Engineer: The target is a helix-turn-helix transcriptional regulator from Achromobacter.

Target sequence: MVTFGRRLRAARKNAKLTQAAAAKKAGMSQPTLSELENDTYPTSTFTTRLAHVYNVNARWLADGEGPMQTDAPAADSSASNNPAHLWPFSSRISPEAYEALDASTKEDIEDYVELKLSKAAGTPRKSHARKAREAA

Starting minibinder: SPRLSELERRLLIRRLRRIQARLRRSVAAQAADPEADEQDIANLRDYAERVVKETSEILRALA

In silico complex, binder last:
């Protein structure tokens, strides 16, 4: 049977990416991707992200089940139009760690970000600041 | 604190050596893979050389 590492390599080669480029796109180091492709680990927390980078079916990549690529008639409308990719912070601030914070702490962070964005925008509006400066 | 600096130093040394050992194994495994692309092998070697050089400088400073 085709191993997880072999599926990863097949998907990467199908996407015509080097290991370095694929690792960069997925937010991991090249040594980590190399280890995954050599079956050092049976699964990875990066599987869903790699499926997106390679444009392949995540279930196939993870388990080998189903087709390598979505073969939907007229393509699934949910593909690659996901605004959840708009995480504004660096990898030092993970979305998972943020979601685990209690509500009071989340509110404090949002208030601080809102304050900085409103100040950087220079416009007295309640809605937004697209020209917001990076937080210090 | 200064009284924990020796333990912290030893832990950092151990961590840095583990990183180097892992990188050396990764390069060796990819170089031995008959399906590995030469560009991927070269890129991984360059990555590993840079990290080993940087961590070796830190290890010398900790010695």

Every structure and binding outcome here is a computational prediction, not a measurement.

The first round changes binder Gln30 to His and Asp40 to Ala. Gln30 hydrogen-bonds to target Gln19 and Ser34, while Asp40 forms a salt bridge with target Arg12 and hydrogen bonds with target Gln19 and Gln30. Does the pair weaken the interaction?

Analyst: Yes, predicted binding is far weaker, and no reliable pose emerges. Lost polar contacts probably matter, but neither mutation can be singled out. The start remains the working design.

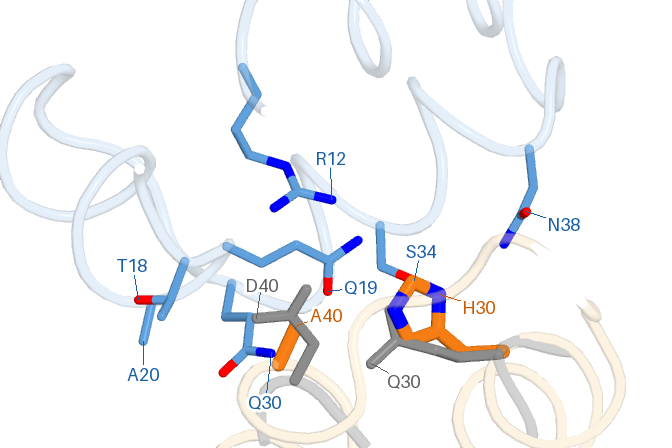
Binder Gln30 to His and Asp40 to Ala are overlaid on the earlier pose, with old side chains gray, new ones orange and target residues, including Arg12, Gln19 and Ser34, blue. In every panel, a dashed line is a polar contact in that particular model; the text counts only contacts that most of the models share.

Engineer: Binder Leu11, in the first helix, has no lasting target contact. Suppose Leu11 to Phe were present. Would this be a poorer binder?

Analyst: No, it is predicted to be about as good, and Phe11 makes no lasting contact either. In a shifted pose, binder Asp33 gains a salt bridge to target Arg6, while binder Asn43 leaves target Ala20. The working design stays.

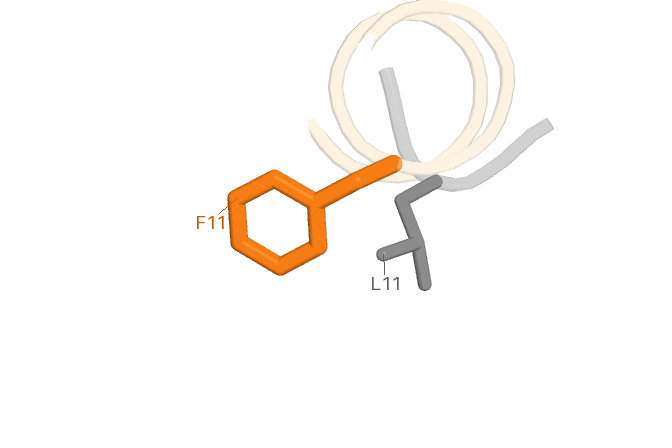
Binder Leu11 to Phe is shown, with no target residue close enough to draw.

Engineer: Binder Glu35, in the loop, pairs with target Arg9 and hydrogen-bonds through its backbone to target Lys13. Binder Leu44, in the second helix, rests against target Gln30 and Pro31. If we swap in Glu35 to Trp and Leu44 to Phe, does the binder hold on differently?

Analyst: Yes, it loses much of its predicted hold, so both are dropped. No dependable pose remains. The missing charge or the bulky rings could be responsible.

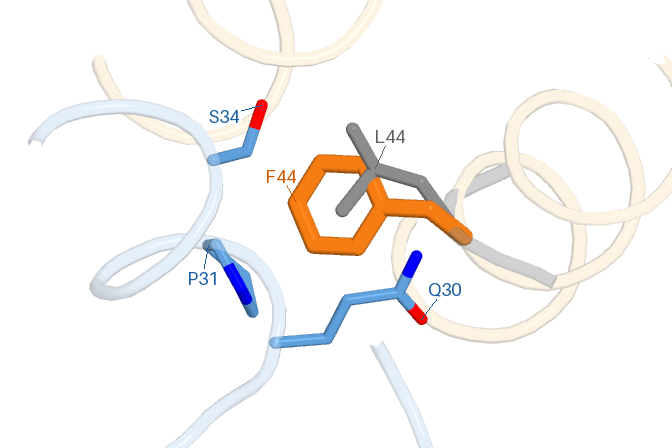
Binder Leu44 to Phe is overlaid on the earlier pose near target Gln30, Pro31 and Ser34.

Engineer: Binder Arg22, in the first helix, hydrogen-bonds to target Thr32 and forms a salt bridge with target Glu35. Could Arg22 to Leu give a tighter hold?

Analyst: No, the computed hold is looser, so Arg22 stays. Leu22 only grazes target Glu35 and Ala100, and binder Asn43 leaves target Ala20 as the pose moves. Leucine's side chain offers neither charge nor hydrogen bonds, which likely explains the loss.

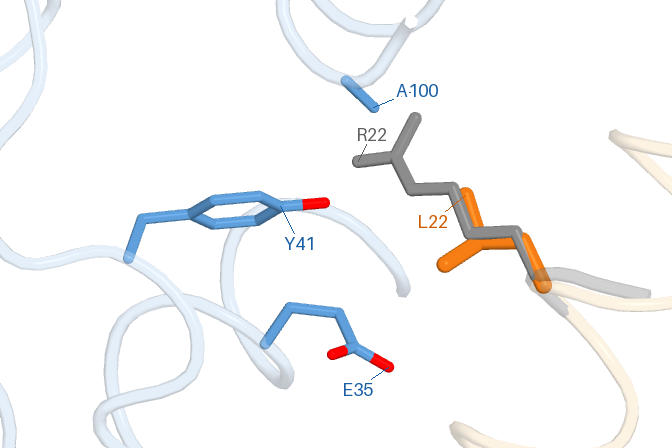
Binder Arg22 to Leu appears near target Glu35 and Ala100, with the old binder overlaid on the new pose.

Engineer: This round combines binder Leu11 to Phe with Ala29 to Arg, both in the first helix. Leu11 has no stable partner, and Ala29 just brushes target Asn38. Does this weaken the interaction?

Analyst: No, the modelled interaction tightens, and both mutations enter the working design. The pose adjusts, with Arg29 lying against Asn38 and hydrogen-bonding to Thr40 in a target loop. Phe11 still lacks a partner and changes little alone, so the longer polar side chain at 29 probably supplies the gain.

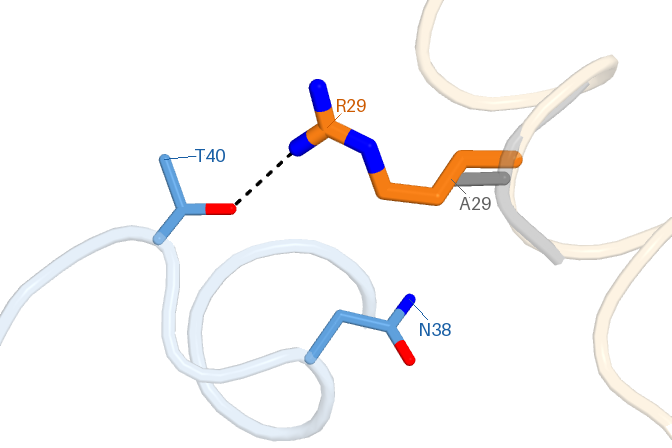
Binder Ala29 to Arg is shown beside target Asn38 and Thr40.

Engineer: Binder Arg22 engages target Thr32 and Glu35, and its neighbor Leu23 sits against target Pro31. Suppose Arg22 to Gln and Leu23 to Lys were present. Would the binder be poorer?

Analyst: Yes, far poorer in the prediction, with no trustworthy pose, and neither is kept. Glutamine cannot form the salt bridge, and lysine brings charge to a nonpolar contact. Either could hurt.

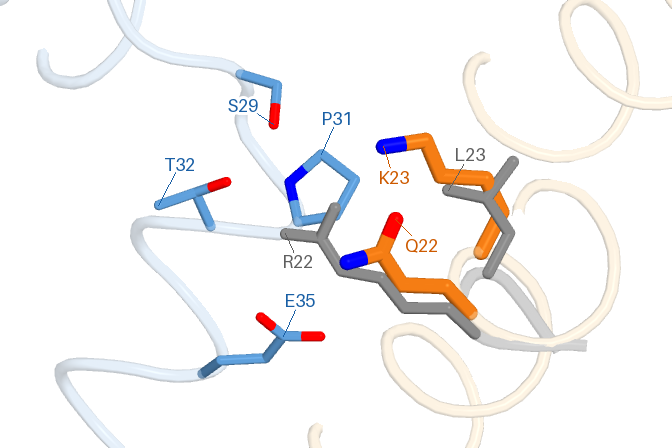
Binder Arg22 to Gln and Leu23 to Lys are overlaid on the earlier pose near target Pro31, Thr32 and Glu35.

Engineer: Now binder Arg22 to Gln, at that same contact, comes with Asn43 to Tyr in the second helix, where Asn43 touches target Ala20. Does this variant hold on differently?

Analyst: Yes, it is predicted to lose hold and is set aside. In the altered pose, Gln22 has no steady partner, and Tyr43 meets target Ala20 and Gln30. Binder Arg29 abandons target Asn38 and Thr40 for target Glu35. Losing Arg22 is a plausible cause, though tyrosine may contribute.

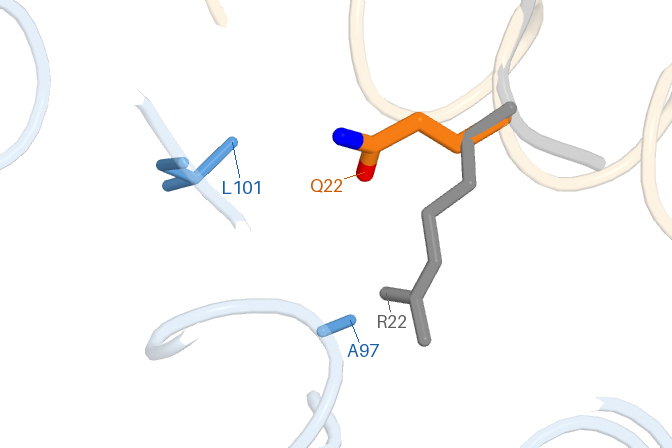
Binder Arg22 to Gln appears near target Ala97 and Leu101, with the old binder overlaid on the new pose.

Engineer: Binder Asp33, in the loop, forms a salt bridge with target Arg9. Could Asp33 to Tyr tighten the hold?

Analyst: No, a looser hold is expected, so Asp33 stays. The pose shifts and Tyr33 leans against target Arg9, apparently a poor substitute for pairing opposite charges.

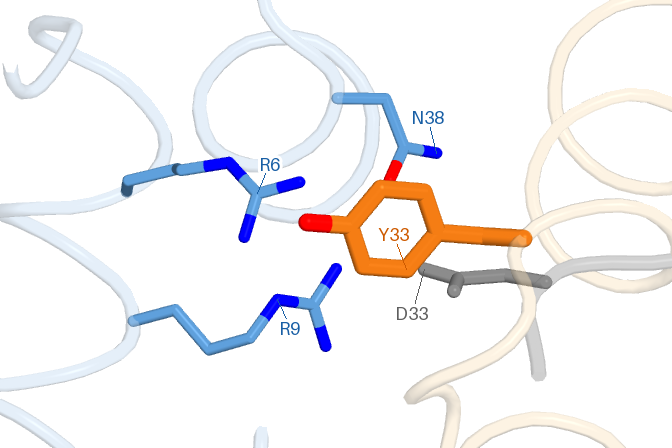
Binder Asp33 to Tyr is shown with target Arg6, Arg9 and Asn38.

Engineer: Binder Asn43 rests on target Ala20. Does Asn43 to Asp weaken the interaction?

Analyst: No, the predicted interaction tightens, and Asp43 joins the working design. The pose moves, but Asp43 still rests on target Ala20, so the contacts do not explain the gain.

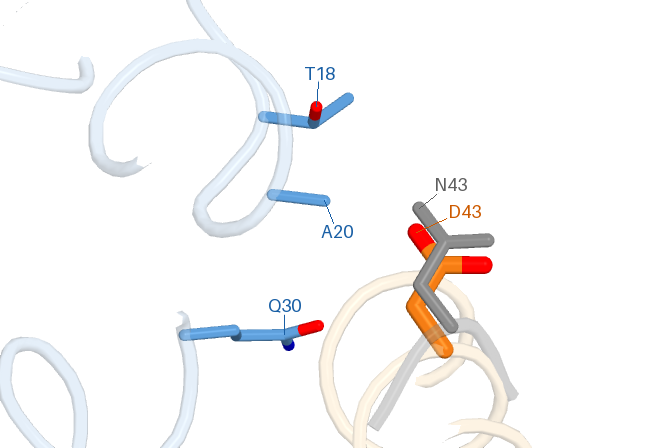
Binder Asn43 to Asp is shown with target Thr18, Ala20 and Gln30.

Engineer: Binder Asp40, in the second helix, engages target Arg12, Gln19 and Gln30. Suppose Asp40 to Leu were present. Would the binder be poorer?

Analyst: Yes, much poorer as modelled, and the mutation is discarded. The binder cannot be placed reliably. A nonpolar side chain probably suits this charged, hydrogen-bonding site badly.

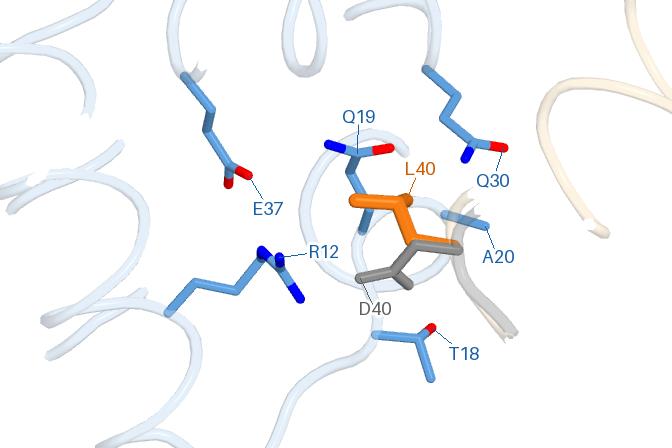
Binder Asp40 to Leu is overlaid on the earlier pose near target Arg12, Gln19 and Gln30.

Engineer: If we instead swap in binder Asp40 to Asn, facing those same partners, does the hold change?

Analyst: Yes, the predicted hold falls sharply, so Asp40 stays. Asn40 keeps the contacts with target Gln19 and Gln30 but loses the salt bridge to target Arg12. Binder Glu35 gains one with target Arg9 in the shifted pose, without making up the loss. Because asparagine closely matches aspartate in shape, the charge appears decisive.

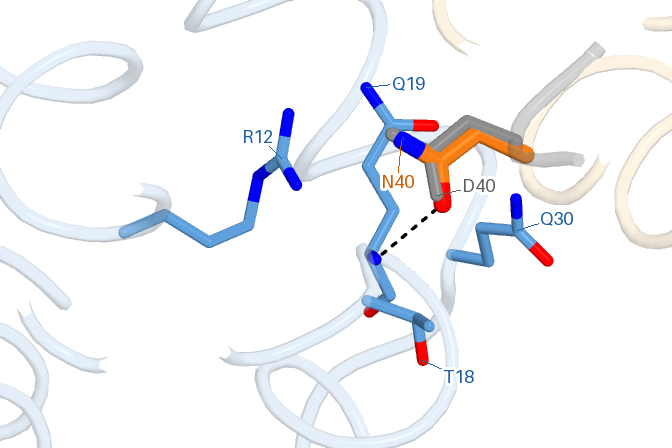
Binder Asp40 to Asn is shown with target Arg12, Gln19 and Gln30.

Engineer: Binder Ser26, in the first helix, hydrogen-bonds to target Glu35. Could Ser26 to Asn, together with Asp40 to Asn opposite target Arg12, give a tighter hold?

Analyst: No, the computed hold is far looser, and neither is adopted. The pose changes, and Asn26 lies against target Pro31, hydrogen-bonding to its backbone and to target Ser34. Asn40 again lacks the salt bridge, which could account for the loss and obscures any effect of Asn26.

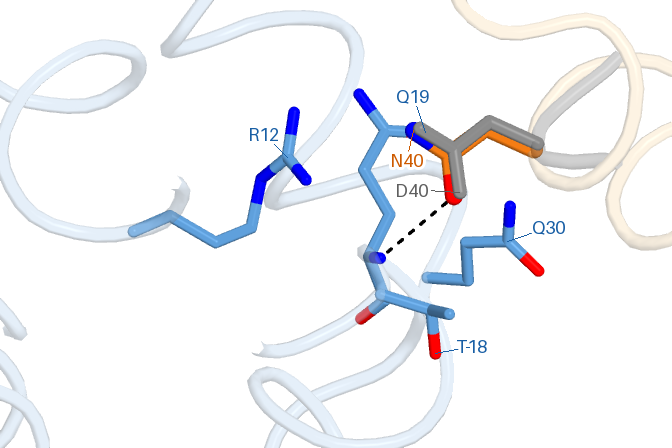
Binder Asp40 to Asn appears near target Arg12 and Gln19, with the old binder overlaid on the new pose.

Engineer: In the working design, binder Arg29 now only skims target Asn38 and Thr40. Does Arg29 to Gln weaken the interaction?

Analyst: No, predicted binding is essentially unaffected, and Arg29 stays. With a shift in pose, Gln29 settles against target Asn38 and hydrogen-bonds to target Thr40. Reach and polarity seem to matter more here than charge.

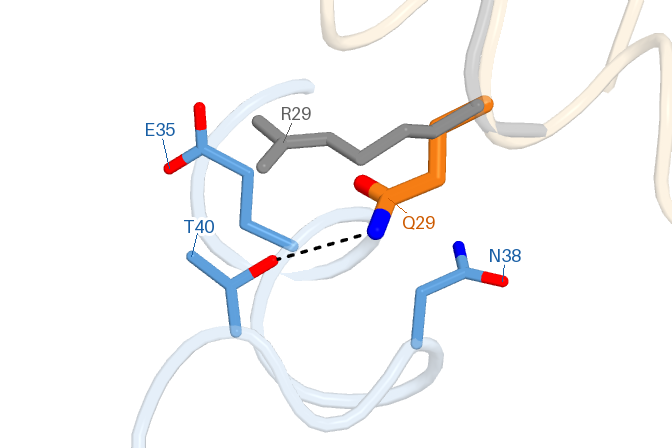
Binder Arg29 to Gln is shown with target Glu35, Asn38 and Thr40.

Engineer: Binder Leu44 sits against target Gln30 and Pro31. Would Leu44 to Ala make a poorer binder?

Analyst: Yes, a far poorer one by prediction, without a credible pose, so Leu44 stays. Alanine is probably too short to cover this patch.

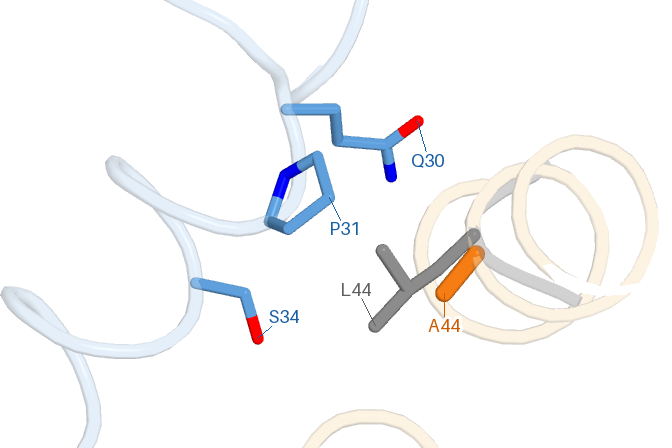
Binder Leu44 to Ala is overlaid on the earlier pose near target Gln30 and Pro31.

Engineer: Binder Asp37, in the loop, has a salt bridge to target Lys13, and binder Tyr47, in the second helix, touches target Pro31. If we swap in Asp37 to Asn and Tyr47 to Phe, does the hold change?

Analyst: Yes, the modelled hold drops greatly, and both are rejected. No pose is convincing. One mutation removes a charge and the other a hydroxyl, and their effects cannot be separated.

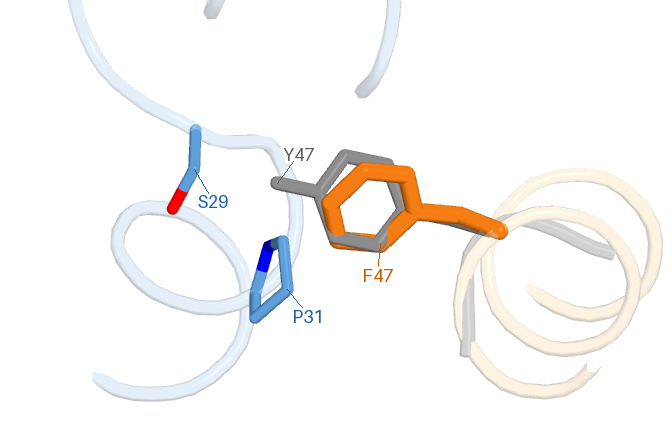
Binder Tyr47 to Phe is overlaid on the earlier pose near target Ser29 and Pro31.

Engineer: Could binder Leu44 to Ile, at the contact with target Gln30 and Pro31, tighten the hold?

Analyst: No, the predicted hold is looser, so leucine remains. Ile44 touches both residues and adds a backbone hydrogen bond to target Gln30, so the contacts alone do not explain it. Branching nearer the backbone may fit less well.

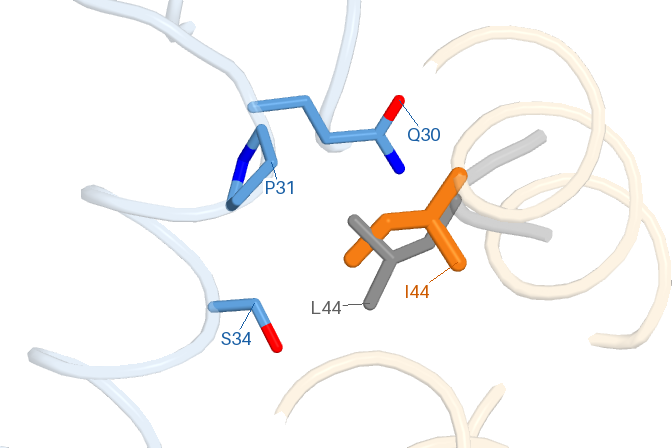
Binder Leu44 to Ile is shown with target Gln30, Pro31 and Ser34.

Engineer: Binder Ser26 hydrogen-bonds to target Glu35. Does Ser26 to Val weaken the interaction?

Analyst: No, the computed interaction tightens, and Val26 enters the working design. It nestles against target Pro31 and Glu35. Covering the nonpolar proline ring plausibly outweighs the lost hydrogen bond.

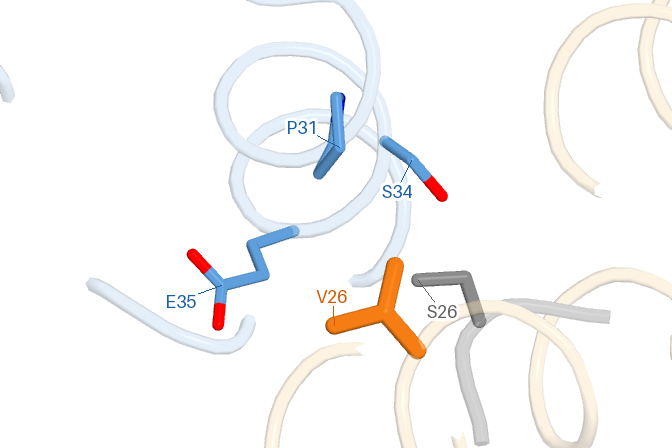
Binder Ser26 to Val is shown with target Pro31, Ser34 and Glu35.

Engineer: Which design is best overall?

Analyst: The one carrying Leu11 to Phe, Ser26 to Val, Ala29 to Arg and Asn43 to Asp. It is predicted to bind far better than the start, with a confidently modelled interface.

Final sequence: SPRLSELERRFLIRRLRRIQARLRRVVARQAADPEADEQDIADLRDYAERVVKETSEILRALA

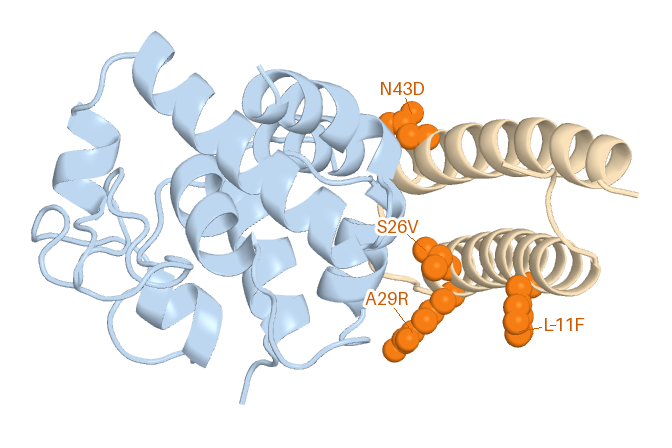
The final complex shows the target in pale blue and the binder in pale orange, with side chains that differ from the start as orange spheres.

Engineer: What does this target want from a binder?

Analyst: The predictions favor close packing around target Pro31, supplied by binder Leu23, Val26, Leu44 and Tyr47. Valine beats serine at 26, and leucine beats alanine and isoleucine at 44.

Around that patch, they favor complementary charges: binder Asp40 for target Arg12 above all, binder Asp33 for target Arg9, and binder Arg22 for target Glu35. Binder position 29 suits a long polar side chain, arginine or glutamine, and 43 prefers aspartate to asparagine for unclear reasons.

Binder Leu23, Gln30, Glu35, Asp37 and Tyr47 change only within unfavorable pairs, so their individual importance is uncertain. The predictions argue most clearly against removing the charges at binder positions 22, 33 and 40, or shrinking or reshaping Leu44.